The target was a GIY-YIG domain-containing protein.

Target sequence: MTACVYILASRPHGAIYIGCTADLRRRVAQHRAGAVKAHTRIYGIHTLVWFETHGDLAEARLRERRLKRWRRRWKDALIGEHNPHWQDITAFIPD

Starting minibinder sequence: SRVLRRAEELYRENPNSPPVFAALQLIRQFGGDKARIIRNLRRIRRAAPEMAREISDLIRVAESE

Structure prediction before any mutation:
């Protein structure tokens, strides 16, 4: 079981959502189907632009909490480091 | 491992490439699982045609181990 912290975006440099999960591929599918979090459904925040794996969910939760406190431009820099065009990286989630 | 060294070289040449970073992280995470690495590299290659040749090189190195 692999825990992840992730960032969804509505568009490049658009609205973002930060979450954590034990099953990233399923969680992204749930967001896209509008099945979780009214905020991401209402504002179209569905593109996976960043993720990070952790050894357990407690570590992922702590990382998520810390990232949520960051200034927006620091979050943008984190995304841009390895994904400067904010492309959808769902295909790169390892199986 | 040779596949890890090749992936690190590719990353140094392409540090802002999402498929290259994904390939490196995959190899670091599953380094003892050749079949899993090759399966995931093929998925990345399909999704990132702009890096297809480079990812094919990683696959060939992984197959030779």
């Amino acid at each position: 079981m692999t825990a992840c912290v992730y960032i969804l975006a509505s568009r490049p440099h658009g609205a973002i959502y930060i979450g954590c999960t034990a099953d990233l591929r399923r969680r992204v599918a749930q967001h896209r189907a509008g099945a979780v979090k009214a905020h991401t459904r209402i504002y179209g925040i569905h593109t996976l632009v960043w993720f990070e794996t952790h050894g357990d969910l407690a570590e992922a939760r702590l990382r998520e909490r810390r990232l949520k406190r960051w200034r927006r431009r620091w979050k943008d820099a984190l995304i841009g480091e390895h994904n400067p065009h904010w492309q959808d990286i769902t295909a790169f989630i390892p199986d | 491992s040779r596949v890890l060294r090749r992936a690190e070289e590719l990353y140094r040449e392409n540090p802002n490439s999402p498929p290259v970073f994904a390939a490196l992280q995959l190899i670091r995470q599953f380094g003892g699982d050749k079949a899993r690495i090759i399966r995931n590299l093929r998925r990345i290659r399909r999704a990132a045609p702009e890096m297809a040749r480079e990812i094919s090189d990683l696959i060939r190195v992984a197959e030779s181990e």

All structures and changes in binding were predicted computationally, and none was confirmed by measurement.

The Phe21 to Glu variant was predicted to bind far worse than the starting design, which served as the initial template. In binder helix 2, Phe21 had rested against target His82, whereas the variant could not be placed reliably on the target. Replacing the ring with a carboxylate probably removed a surface that His82 needed.

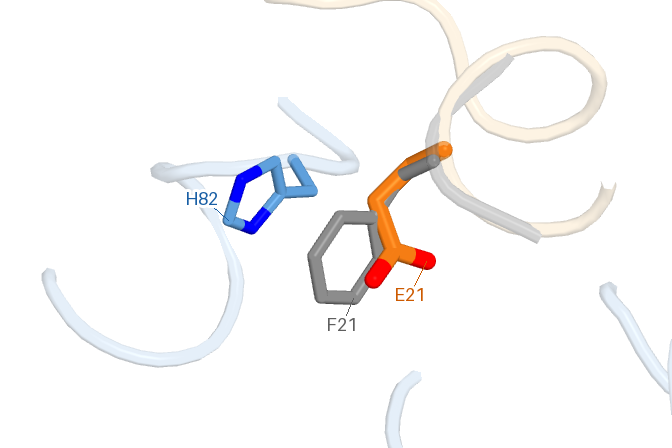
Phe21 to Glu beside target His82, with the old side chain in gray, the new one in orange and the target residue in blue. In every panel, a dashed line is a polar contact in that particular model; some don't hold up in repeat predictions, and the text doesn't count them.

The computed effect of Pro18 to Asp was strongly unfavorable for binding. This helix 2 proline had contacted target Asn83 and Phe92, and no dependable complex emerged without it. A charged group was probably poorly suited to the nonpolar surface around Phe92.

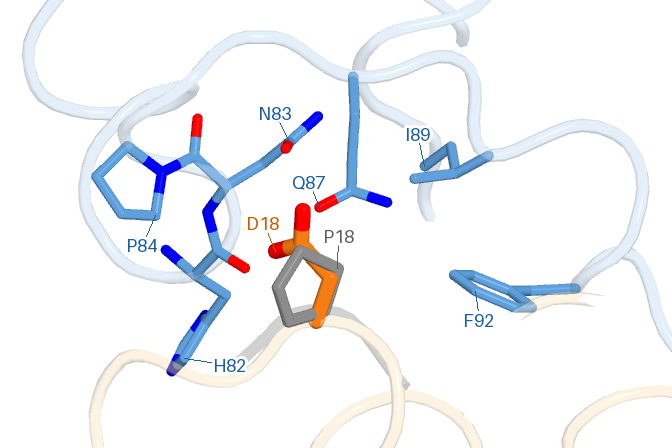
Pro18 to Asp, superimposed on the template's pose, with target residues including Asn83, Ile89 and Phe92.

The binder bearing Pro19 to Val performed like the template in the prediction, and the edit was not kept. Valine preserved the contact from helix 2 to target Phe92, although binder Pro18 lost its own contact with that ring. One compact nonpolar residue apparently could stand in for another.

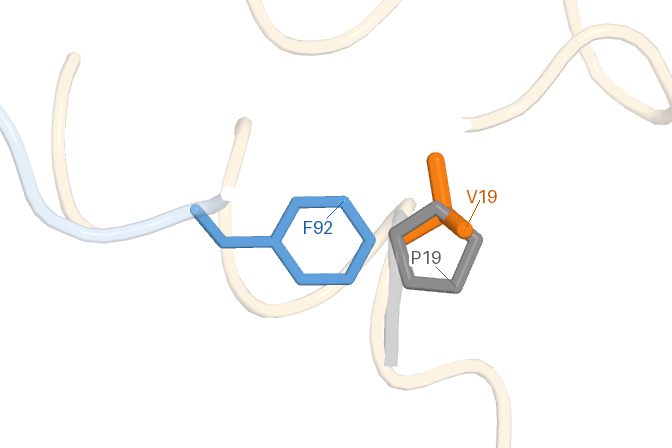
Pro19 to Val beside target Phe92.

Per the model, Ile44 to Arg sharply lowered affinity. Ile44 had reached from helix 3 to target Phe92, and the variant had no well-defined binding position. A long, charged side chain probably disrupted the hydrophobic cluster around that ring.

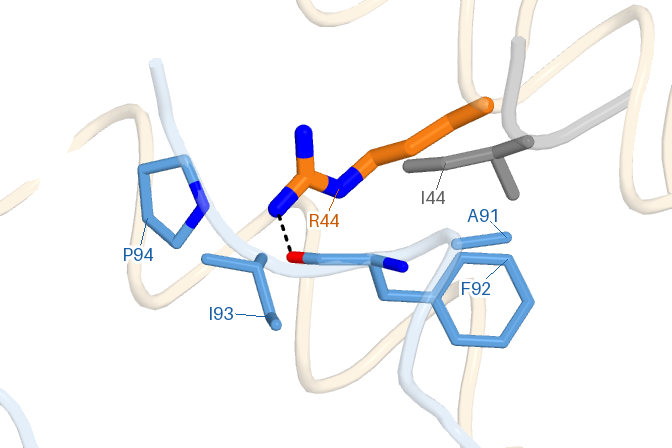
Ile44 to Arg with target Ala91, Phe92, Ile93 and Pro94.

Compared with the template, the binder carrying Ser17 to Tyr showed a predicted loss of affinity. Both residues at this loop position only grazed target His82. The larger side chain thus added no firm interaction, and the contacts did not explain the loss.

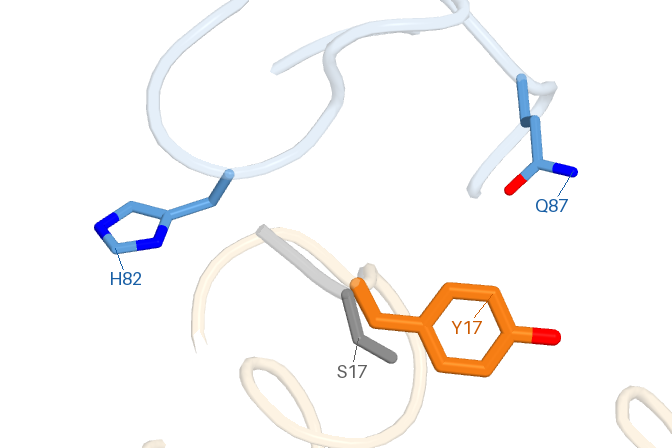
Ser17 to Tyr with target His82 and Gln87.

The Phe21 to His variant was predicted to bind about as well as the template and was not adopted. Histidine kept the contact with target His82 and added a hydrogen bond to it. Taken with the glutamate result, this suggested that a ring mattered here, while the extra bond brought little net benefit.

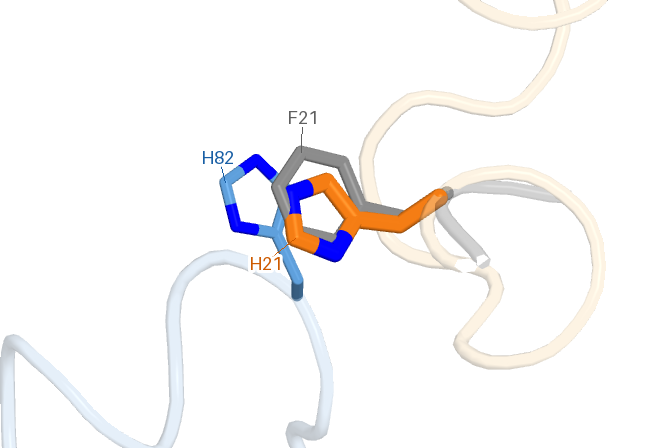
Phe21 to His beside target His82.

For Asn40 to His, the modelled effect on binding was unfavorable. This helix 3 position still contacted target Pro94 and hydrogen-bonded to the backbone of target Asp95, and now also lay against Asp95. Elsewhere, binder Pro18 reached target Ile89, and binder Gln25 engaged target Phe51 and Glu52. However, binder Phe30 lost Pro94 and binder Arg36 lost its bond to the Asp95 backbone, suggesting that the bulkier ring unsettled the hold on the target's C-terminus.

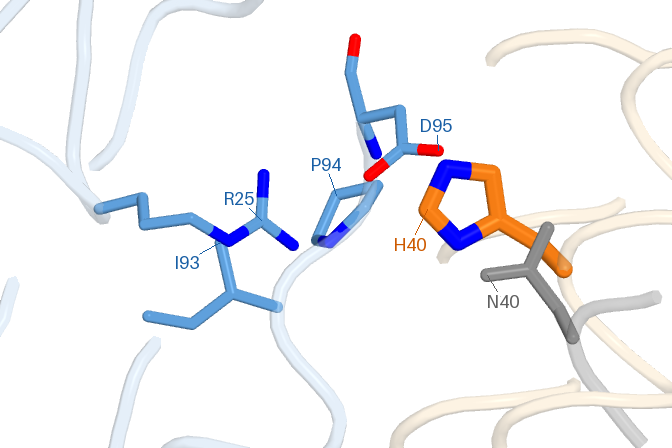
Asn40 to His with target Arg25, Ile93, Pro94 and Asp95.

The binder bearing Leu26 to Phe underperformed the template in the prediction. Leu26, in helix 2, had made no persistent target contact, whereas phenylalanine met target Phe92, Ile93 and Pro94. Binder Arg43 gained hydrogen bonds to the target backbone at Ala91 and Ile93, but binder Asn40 lost contact with Pro94. The ring may have shifted the target's tail into a less favorable position.

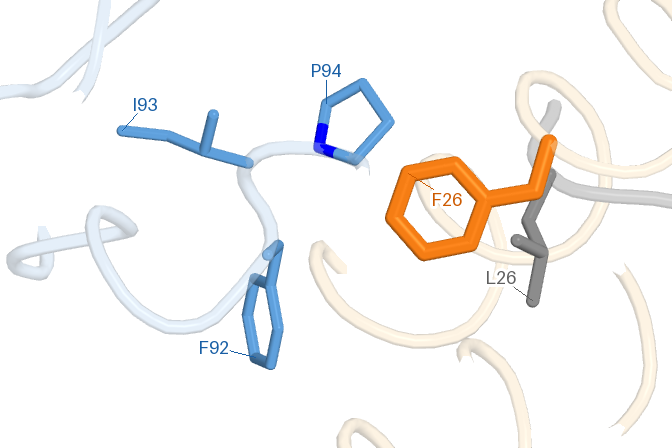
Leu26 to Phe with target Phe92, Ile93 and Pro94.

According to the model, Pro19 to Ala boosted affinity, and this variant became the template. Alanine touched target Phe92 just as proline had, so the contacts alone did not explain the gain. Its small methyl group may have fitted the ring better than proline or valine did.

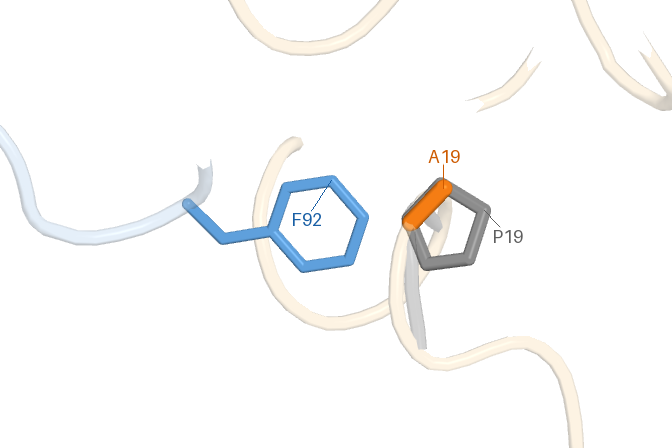
Pro19 to Ala beside target Phe92.

Relative to the new template, the binder carrying Asn40 to Gly showed a large predicted loss of affinity. The contact with target Pro94 disappeared, as did the hydrogen bonds from binder Asn40 and Arg36 to the backbone of target Asp95. New interactions of binder Gln25, Phe30 and Arg43 with target Phe51, Thr2 and Ala91, respectively, did not compensate. Glycine probably removed an anchor for the tail and may also have loosened helix 3.

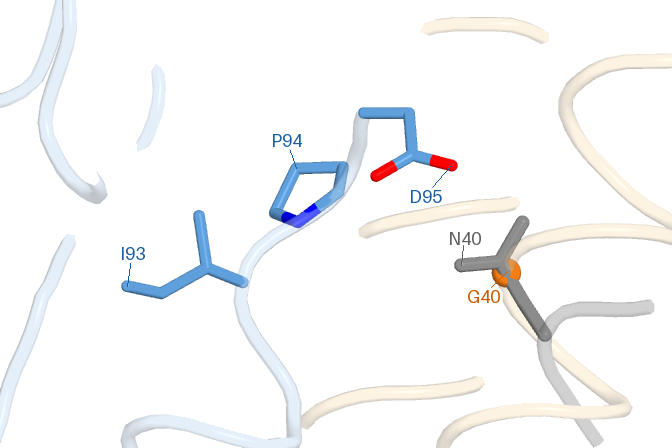
Asn40 to Gly with target Ile93, Pro94 and Asp95.

The Ala19 to Met variant was predicted to bind far worse than the template. Methionine still contacted target Phe92 but gained no new partner. With alanine preferred and proline and valine intermediate, the series suggested that space here was limited.

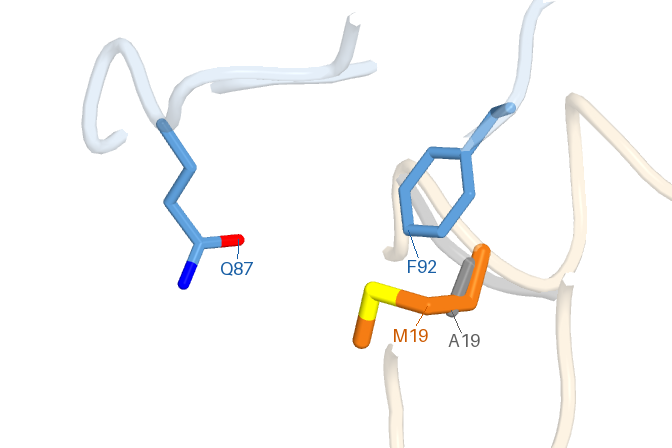
Ala19 to Met with target Gln87 and Phe92.

The computed effect of Arg39 to Tyr was unfavorable for binding. Either side chain at this helix 3 position made only marginal contact with target Asp95. The contacts offered no explanation, although removing a positive charge may have weakened longer-range attraction to the acidic C-terminus.

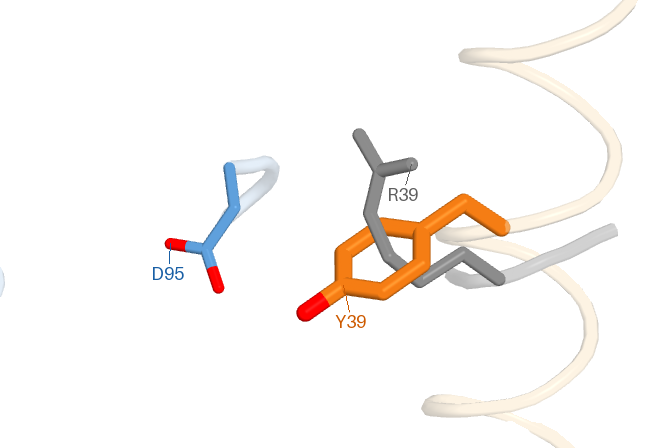
Arg39 to Tyr near target Asp95.

The binder bearing Pro18 to Val was predicted to underperform the template. Valine retained the contacts with target Asn83 and Phe92 and added others with target His82 and Ile89. Proline's shape and rigidity near the start of helix 2 probably mattered more than this wider reach.

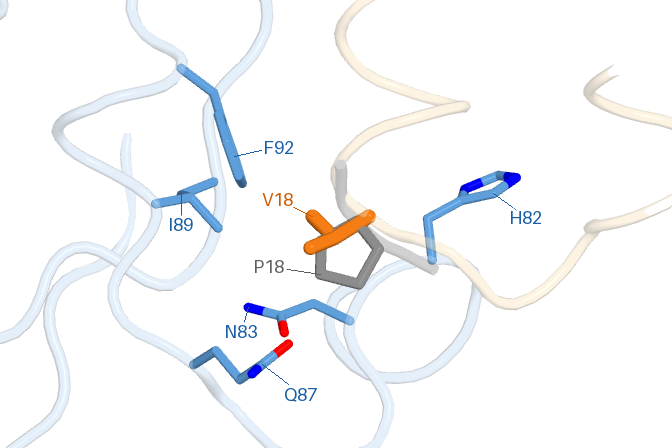
Pro18 to Val with target His82, Asn83, Gln87, Ile89 and Phe92.

Per the model, Ala22 to Glu lowered affinity. This helix 2 alanine had lain against target Phe92. Glutamate kept that contact and extended to target Phe51, while binder Pro18 gained target Ile89. Fitting a larger, charged group beside these aromatic rings probably cost more than the contacts returned.

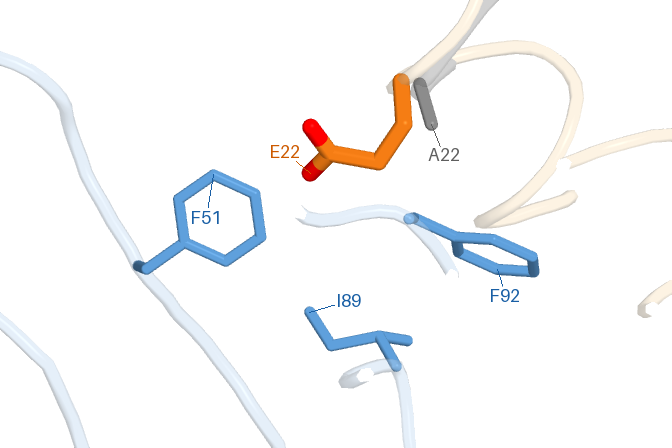
Ala22 to Glu with target Phe51, Ile89 and Phe92.

In comparison with the template, the binder carrying Asn16 to Asp showed a loss of computed affinity. This loop position contacted target Pro84 before and after the edit. Because the two side chains are nearly the same size, the negative charge was the likely cause, perhaps through repulsion from nearby target Glu81.

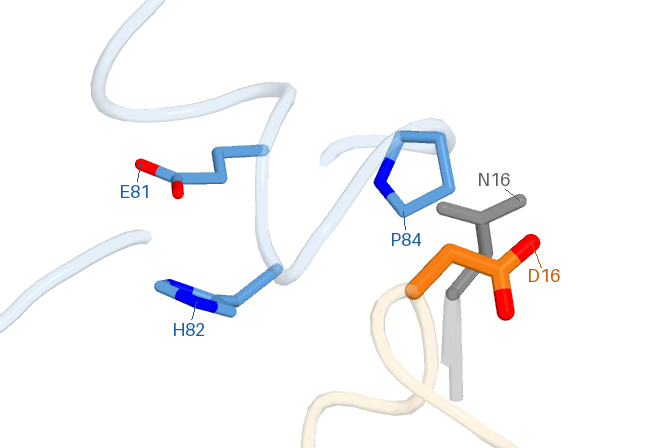
Asn16 to Asp with target Glu81, His82 and Pro84.

The Asn16 to Arg variant was predicted to bind better and became the template. Arginine also lay against target Pro84, with no salt bridge evident. The opposite results for aspartate and arginine nevertheless suggested a preference for positive charge near target Glu81.

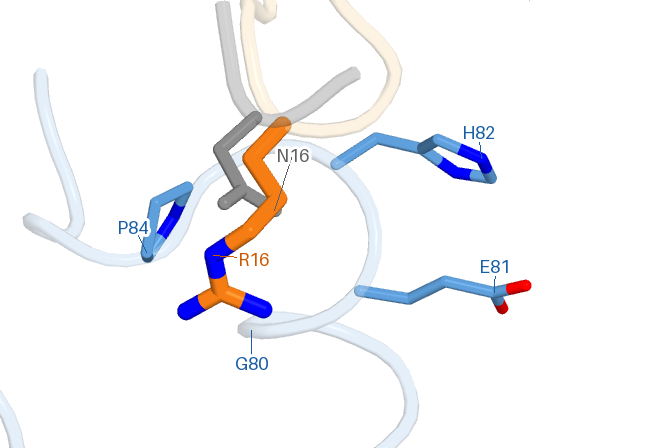
Asn16 to Arg with target Gly80, Glu81, His82 and Pro84.

For Gly31 to Leu, the modelled effect on binding was favorable, and the edit was carried into the template. Neither residue at this loop position contacted the target consistently. However, binder Pro18 gained target Ile89, and binder Gln25 hydrogen-bonded to the backbone of target Phe51 and touched target Glu52. The benefit was probably indirect, perhaps through a change in the loop that repositioned helix 2.

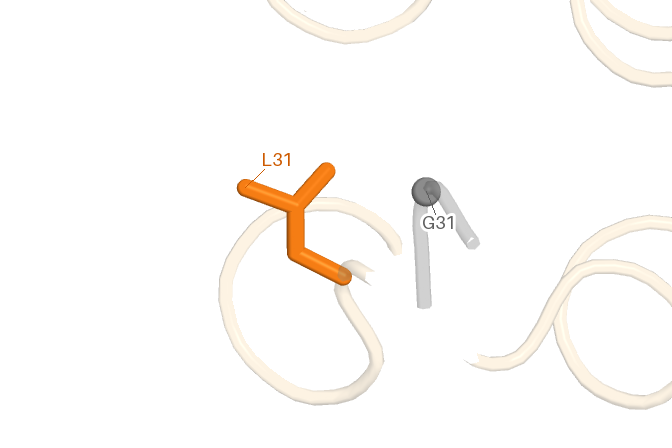
Gly31 to Leu, with no target residue close enough to be drawn.

The binder bearing Ala22 to Leu fell far short of the template in the prediction. Leucine reached target Phe51 and Ile89 as well as Phe92, but binder Gln25 lost its hydrogen bonds to the target backbone at Phe51 and Thr53 and its contact with Glu52. The added bulk probably pushed helix 2 away from that strand. As with glutamate, a larger side chain appeared to fit poorly here.

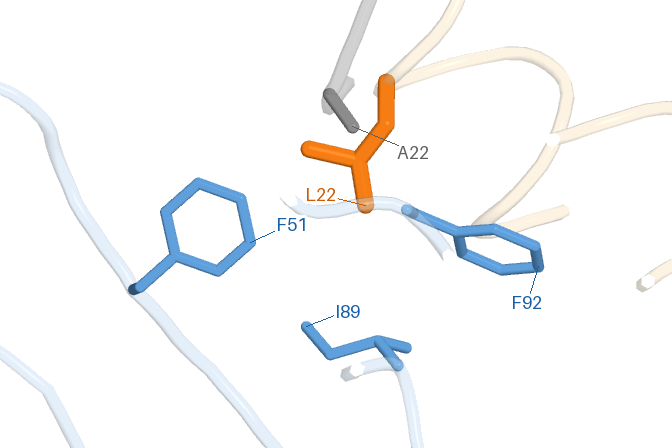
Ala22 to Leu with target Phe51, Ile89 and Phe92.

The best design overall combined Pro19 to Ala, Asn16 to Arg and Gly31 to Leu. It was predicted to bind far better than the starting design, and its interface was modelled with confidence.

Final sequence: SRVLRRAEELYRENPRSPAVFAALQLIRQFLGDKARIIRNLRRIRRAAPEMAREISDLIRVAESE

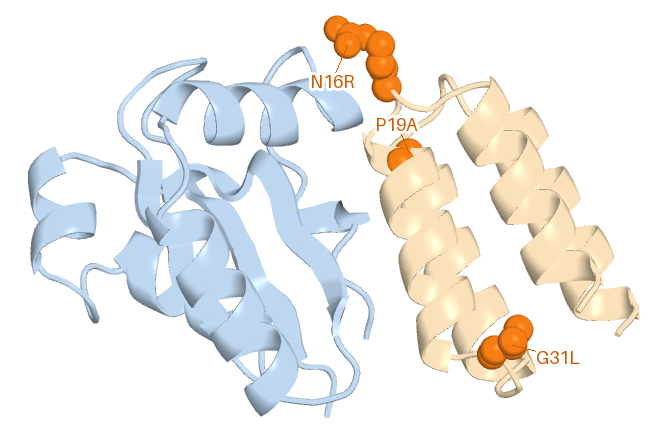
The final complex, with the target in pale blue, the binder in pale orange and the side chains that differ from the start as orange spheres.

Overall, the predictions favored a close-fitting nonpolar pocket around target Phe92, formed by binder Pro18, Ala19, Ala22, Ile44, Ala47 and Ala48, with proline preferred at position 18 and alanine at 19 and 22. Target His82 was met by binder Tyr11 and a ring at position 21, either phenylalanine or histidine. At the target's tail, the favored arrangement placed binder Phe30 and Asn40 against Pro94, with hydrogen bonds from binder Arg36 and Asn40 to the Asp95 backbone and a salt bridge from binder Arg43 to Asp95. Arginine was preferred at binder positions 16 and 39, as was leucine at 31, which accompanied hydrogen bonding from binder Gln25 to the target strand.

The predictions disfavored charge in the Phe92 pocket, acidic residues at binder positions 16 and 21, larger side chains at 17, 19, 22 and 26, and replacement of Asn40 by histidine or glycine. Additional contacts were a poor guide to predicted affinity, particularly when they came at the expense of existing hydrogen bonds to the target backbone.